# Designing a minibinder against a thrips peptidase

The target was a peptidase S26 domain-containing protein from Thripinae, possibly a single domain of it. Its site spanned a helix, neighbouring strands and loops, with both hydrophobic and charged side chains.

Target sequence: MKSRLRSYCGTLAKVVGFGCTVRVFNDYFYFLVKLEGQSMEPTFHTGDFVIGERYPRNVSYGNILVARSPSDPNEYVVKRLAGLPGDVKHFGFLSLSKIPEGHMWLEGDNASVSKDSRVYGPVPQGLIVGRILYKVWPLSDVGAV

Starting binder, 63 residues: DDDDDLAVYLLVQAIKVIILQKKFEPDADPEEIALIVLGVLKIFEEEYKRNPKPPIRAKNPNQ

Predicted structure:
Amino acid sequence: MKSRLRSYCGTLAKVVGFGCTVRVFNDYFYFLVKLEGQSMEPTFHTGDFVIGERYPRNVSYGNILVARSPSDPNEYVVKRLAGLPGDVKHFGFLSLSKIPEGHMWLEGDNASVSKDSRVYGPVPQGLIVGRILYKVWPLSDVGAV
Amino acid sequence: DDDDDLAVYLLVQAIKVIILQKKFEPDADPEEIALIVLGVLKIFEEEYKRNPKPPIRAKNPNQ
Repeated sequence: MKSRLRSYCGTLAKVVGFGCTVRVFNDYFYFLVKLEGQSMEPTFHTGDFVIGERYPRNVSYGNILVARSPSDPNEYVVKRLAGLPGDVKHFGFLSLSKIPEGHMWLEGDNASVSKDSRVYGPVPQGLIVGRILYKVWPLSDVGAV
Repeated sequence: DDDDDLAVYLLVQAIKVIILQKKFEPDADPEEIALIVLGVLKIFEEEYKRNPKPPIRAKNPNQ
């Protein structure tokens, strides 16, 4: 009786400790994203949940980023990184631009519906919220992205 | 729907606890891991009910 009770008290202390640690990580380093819309099909569909990390250190071509929308900073968008500073992209008819320092070129995987840098040009890096690491829902589709 | 939001929230917390526990207690047996995960999930479920934290919703603007 007493040894089992002492074991349960130790387990409860671990529950509190691990719970508090996860709570801090949730507030500062990782976030859950629910996707709506079709701009990242077939990679993501409406209703998918993904985990992103804040403050990605080494973004590279093909990474999927969460950003505040350039058109409405109260909205978030999810797009794929397709261009870094120094790259040359066509923006507008006969307009050719080198992506400026502090900017990124973002594209949705579903070009037919995505409104992204092909429409509004390079995105300031200050609008980037984080990088998507994993799809976590639906369970049939769990994995790294 | 809102039921999926809570379920996914709790699933994510469970995964994080397991990863953290394996890092700090690599020799913990499966029964202890399960008890800790269930306890943490209960705490997060009760917190979610008092203060729901919906996920960031990412939309395709002007769809």

All structures and binding outcomes here came from computation, not experiment. Each step mutated the running best, initially the starting binder.

## Step 1: I56L

In the I56L variant, predicted recognition of the target was about equal to that of the running best. Neither design docked reliably, so this swap of isomers in the binder's strand taught us little and was dropped.

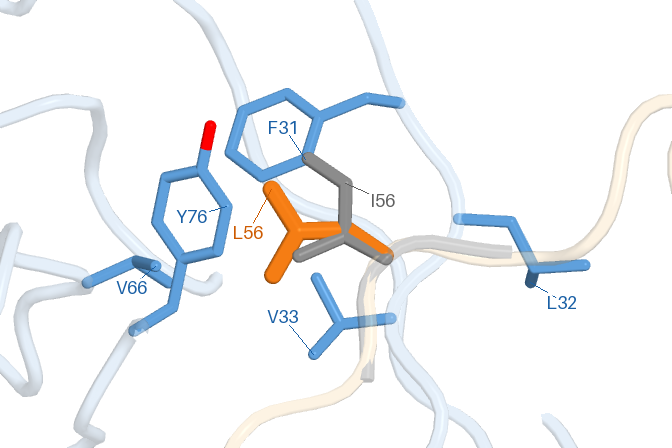
I56L near target Phe31, Leu32, Val33 and Tyr76, with the old side chain gray, the new one orange and target residues blue. The close-ups each come from a single predicted structure, whose polar contacts are dashed; some don't hold up in repeat predictions, and the text doesn't count them.

## Step 2: K16F

Following K16F, the modelled complex showed greatly improved binding. A credible pose emerged, with Phe16 in the binder's first helix resting on target Val22. An aromatic ring presumably suited this hydrophobic surface better than a charge that is costly to bury. This became the running best.

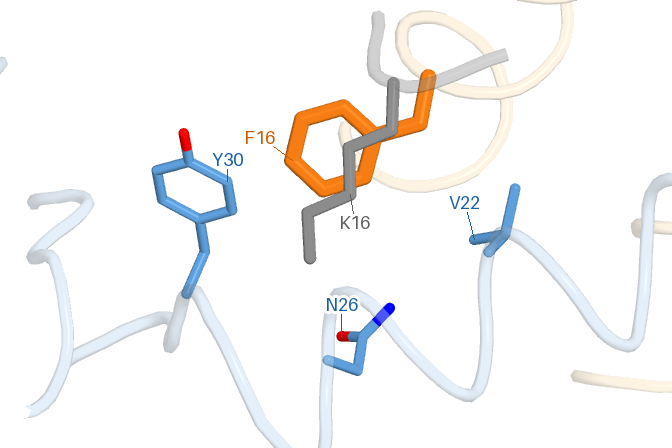
K16F with target Val22, Asn26 and Tyr30.

## Step 3: Q13L+L20W+F44E+N62L

Relative to the running best, this variant was predicted to bind worse. Binder Leu13 could not keep glutamine's hydrogen bond to target Asn26, and Trp20 lost leucine's contact with target Phe25. Binder Glu44 paired with target Arg23, but the pose shifted and Phe16 left target Val22. Blame could not be assigned to one mutation.

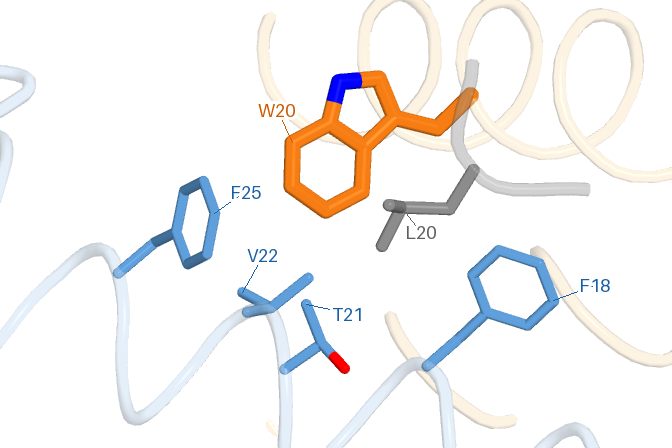
L20W with target Phe18, Thr21, Val22 and Phe25.

## Step 4: G39M+A58P+N60D+N62S

In this variant, computed recognition roughly matched the running best, which we kept. Binder Pro58, lacking an amide hydrogen, lost the backbone bonds to target Lys34 and Glu36, and Asp60 lost its own to Glu36. New packing, by Met39 on target Val15 and Pro58 on target Val33 and Tyr76, may have compensated.

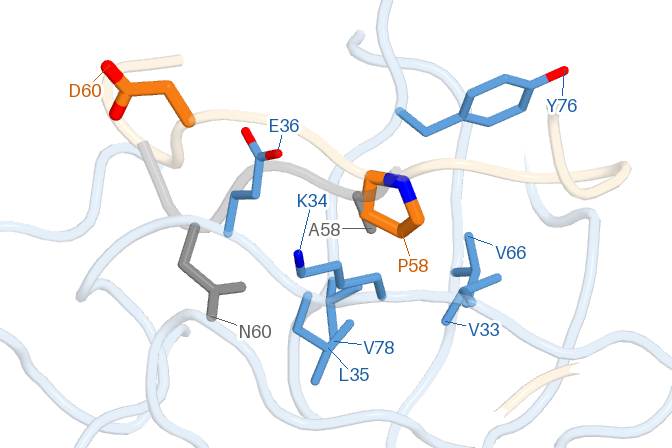
A58P+N60D with target Val33, Lys34, Glu36, Tyr76 and Val78.

## Step 5: F16M+Q21W+E32F+P61I

Following these mutations, predicted binding was severely impaired. No reliable pose remained. The binder had given up Phe16 on target Val22, Gln21 on target Phe18, Pro61 on target Val77 and Glu32's salt bridge to target Lys14. Step 2 made the missing ring a plausible suspect.

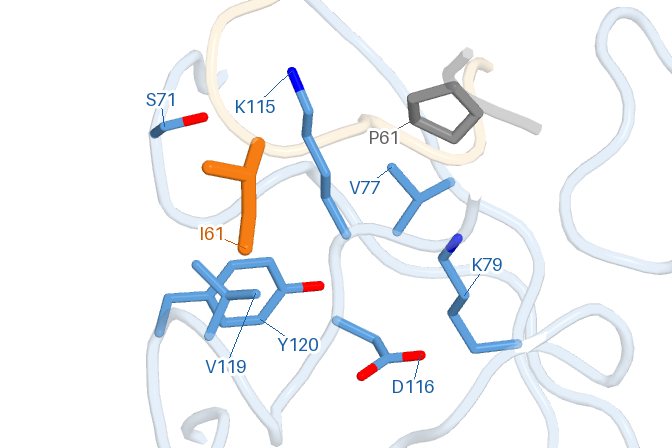
P61I overlaid on the earlier pose, near target Val77, Lys79 and Lys115.

## Step 6: E25F+K53Y+R57W

Relative to the running best, this trio was expected to bind worse. Binder Tyr53 removed a like charge near target Arg23 but found no stable contact. The other aromatics cost salt bridges, from binder Glu25 to target Lys14 and from binder Arg57 to target Glu36, perhaps outweighing that relief.

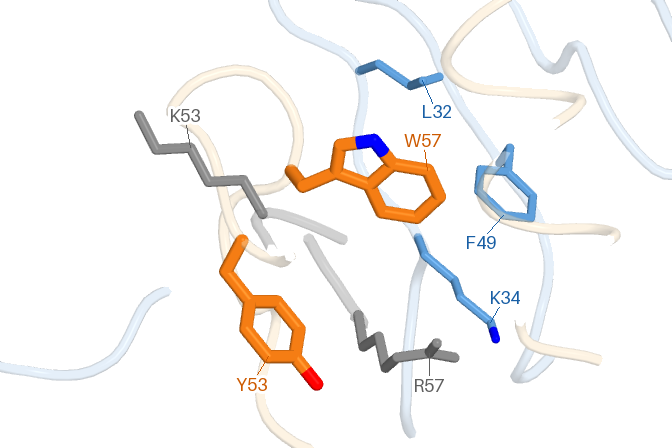
R57W+K53Y near target Leu32, Lys34 and Phe49, with the old binder overlaid on the new pose.

## Step 7: V17G+Q21N+F44Y

In this variant, predicted recognition was far poorer than in the running best. Docking became uncertain. Gly17 may have loosened the binder's first helix, Asn21 shortened a side chain that had reached target Phe18, and Tyr44 added a hydroxyl where phenylalanine had met target Val22 and Arg23.

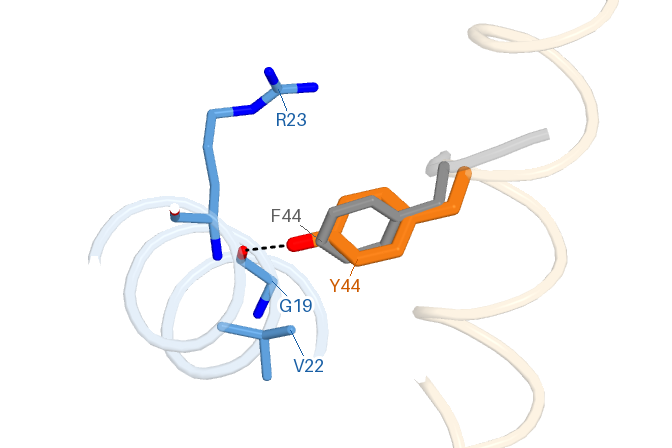
F44Y with target Gly19, Val22 and Arg23.

## Step 8: D1H+V8K+Y9L+P55F

Following these mutations, the modelled complex showed impaired binding. Binder Lys8 kept valine's contacts with target Phe49 and Trp137, but placed a possibly unwelcome charge beside those rings. Binder Phe55 lost proline's contact with target Val33, and Leu20 slipped off target Phe25.

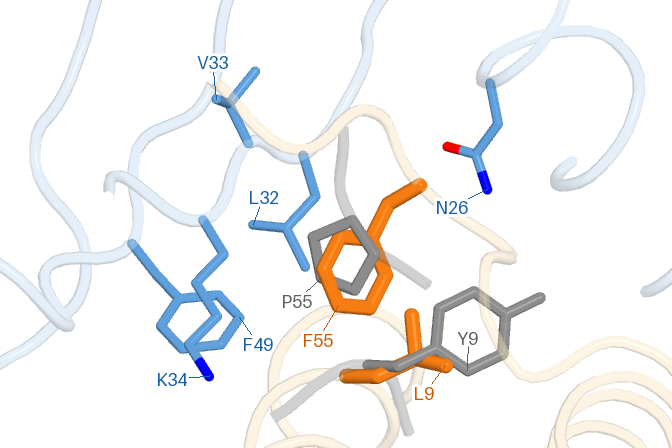
P55F+Y9L with target Asn26, Leu32, Val33, Lys34 and Phe49.

## Step 9: Q13F+E32I+E47L+Q63A

Relative to the running best, this variant was predicted to bind far worse. It had no dependable pose. Hydrophobic residues had replaced the binder's polar partners for target Asn26 (Gln13), Lys14 (Glu32) and Arg23 (Glu47), suggesting that these links mattered collectively.

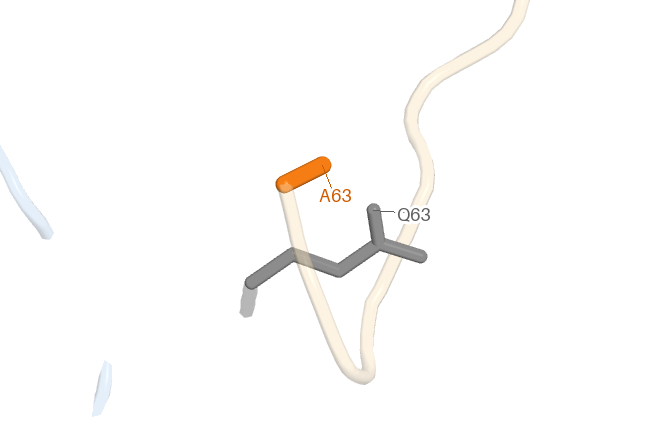
Q63A overlaid on the earlier pose, with no target residue close enough to draw.

## Step 10: E47L

In the E47L variant, computed recognition was poorer than in the running best. This isolated one mutation from step 9. Glutamate in the binder's second helix had formed a salt bridge with target Arg23, which leucine merely grazed. Extra packing elsewhere apparently could not repay the lost charge pair.

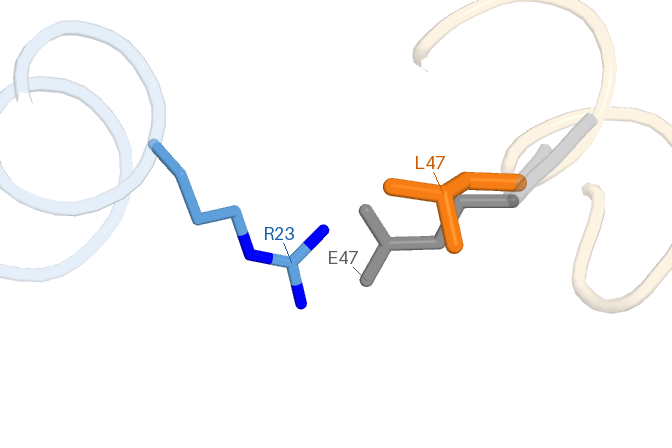
E47L with target Arg23.

## Step 11: A58K+K59R+N62W

Following these mutations, predicted binding was essentially unchanged. The binder's strand lost backbone bonds from position 58 to target Lys34 and Glu36, and from 59 to target Tyr76. Binder Trp62 settled against Tyr76, perhaps offsetting this. We kept the running best.

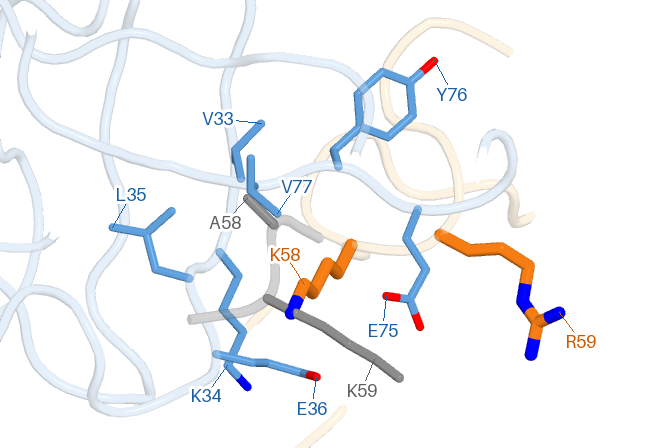
A58K+K59R with target Lys34, Glu36 and Tyr76.

## Step 12: V8L+V12A+N60Q

Relative to the running best, this variant was expected to bind far worse. The contacts did not explain why. Binder Leu8 still met target Phe49 and Trp137, Ala12 still met target Leu32 and Ile51, and Gln60 even added a hydrogen bond to target Ser39.

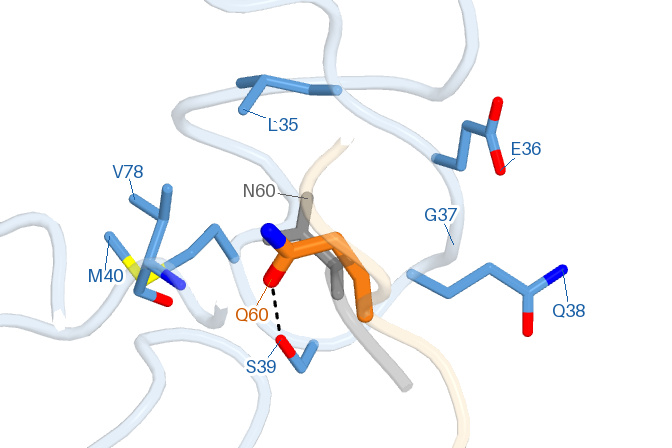
N60Q with target Glu36, Gly37, Gln38 and Ser39.

## Step 13: P55L

In the P55L variant, predicted recognition was about level with the running best. In the binder's loop, leucine kept proline's contacts with target Leu32 and Phe49 while losing Val33 and Lys34. Proline seemed dispensable, but it stayed.

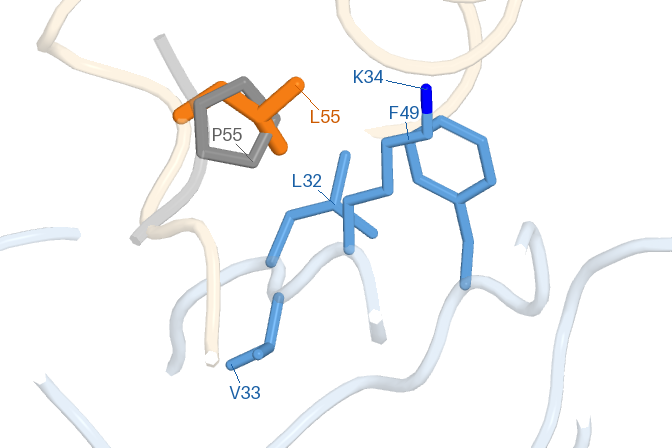
P55L with target Leu32, Val33, Lys34 and Phe49.

## Step 14: L35R

Following L35R, the modelled complex showed much the same binding. Leucine in the binder's second helix had no lasting contact, and arginine only brushed target Thr11 and Val15. The position appeared peripheral, and the mutation was dropped.

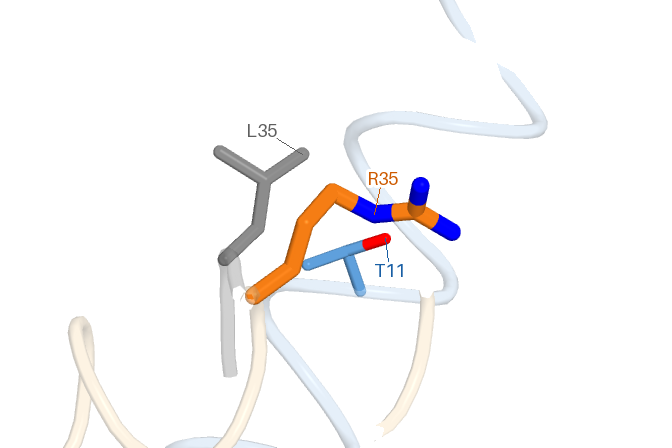
L35R with target Thr11.

## Step 15: D3E+V17T+E25M+V37T

Relative to the running best, this variant was predicted to bind better. Binder Thr17 engaged target Val22 more fully than valine had, while Phe16 traded Val22 for target Asn26 and Ile51. Binder Met25 kept glutamate's packing on target Lys14 and Phe18 without the salt bridge, so that bridge was apparently expendable. Glu3 and Thr37 made no persistent contact. No mutation could be credited alone, and all were carried forward.

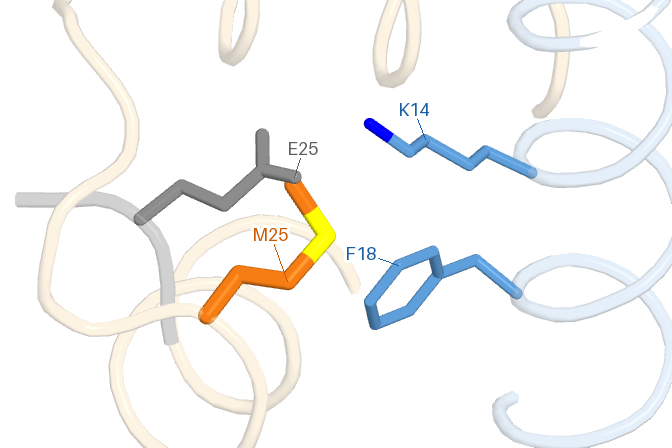
E25M with target Lys14 and Phe18.

## Step 16: L6Y+Q21I+I33T

In this variant, computed recognition improved over the running best. Binder Ile21 replaced glutamine against target Phe18, plausibly a better match for a nonpolar ring. Tyr6 and Thr33 had no steady target contact, though they may have helped indirectly. Binder Asp4 gained packing on target Phe49, Val8 on target Leu32 and Val12 on target Ile51, while some neighbouring contacts faded. All three mutations were retained.

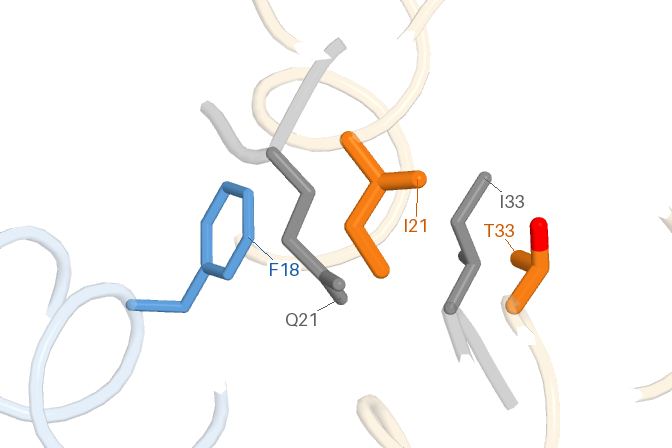
Q21I+I33T with target Phe18.

## Step 17: V8P+F16M+I56V+Q63H

Following these mutations, predicted binding was severely impaired. Binder Met16 kept target Val22 and Phe25 but lost Tyr30 and Ile51, which phenylalanine had reached. Binder Pro8 lost target Leu32 and may have strained the helix, while the shorter Val56 lost target Val33. Any of these could have contributed.

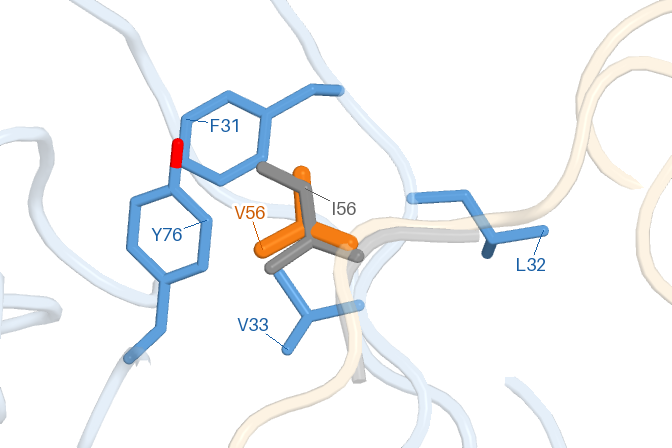
I56V with target Phe31, Leu32, Val33 and Tyr76.

## What this target wanted from a binder

The best design came from step 16 and carried K16F+D3E+V17T+E25M+V37T+L6Y+Q21I+I33T. Its modelled interface was well defined, and it was predicted to bind far better than the start.

Final sequence: DDEDDYAVYLLVQAIFTIILIKKFMPDADPEETALITLGVLKIFEEEYKRNPKPPIRAKNPNQ

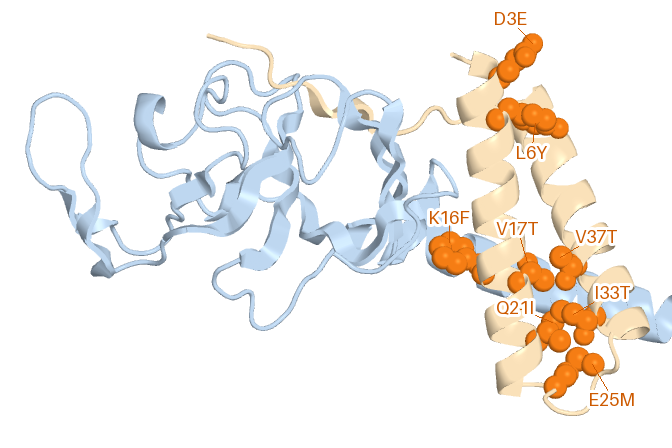
The final complex, with the target pale blue, the binder pale orange and side chains changed from the start as orange spheres.

Above all, the predictions favored phenylalanine at binder position 16, finally lodged among target Val22, Phe25, Tyr30 and Ile51. They also favored a nonpolar face around it. Binder Leu20, Ile21, Met25, Ile36 and Val40 surrounded target Phe18, and Phe44 covered target Val22. Binder Val8 met target Leu32, Phe49 and Trp137, and Val12 met target Ile51. Binder Ile56 and Ala58 paired through their backbones with the target strand from Leu32 to Glu36, although position 58 tolerated change in combination.

The favored design also supplied polar partners: binder Gln13 for target Asn26, Glu32 for target Lys14, Asp5 for target Lys34 and Arg57 for target Glu36. Glu47 was preferred to leucine, although its bridge to target Arg23 was not evident in the final model.

The predictions argued against lysine at binder position 16 and against trading polar partners wholesale for hydrophobic residues. Methionine at 16, any tested replacement for Val8, and glycine or proline in the first helix also appeared only in poorer variants, though always alongside other mutations.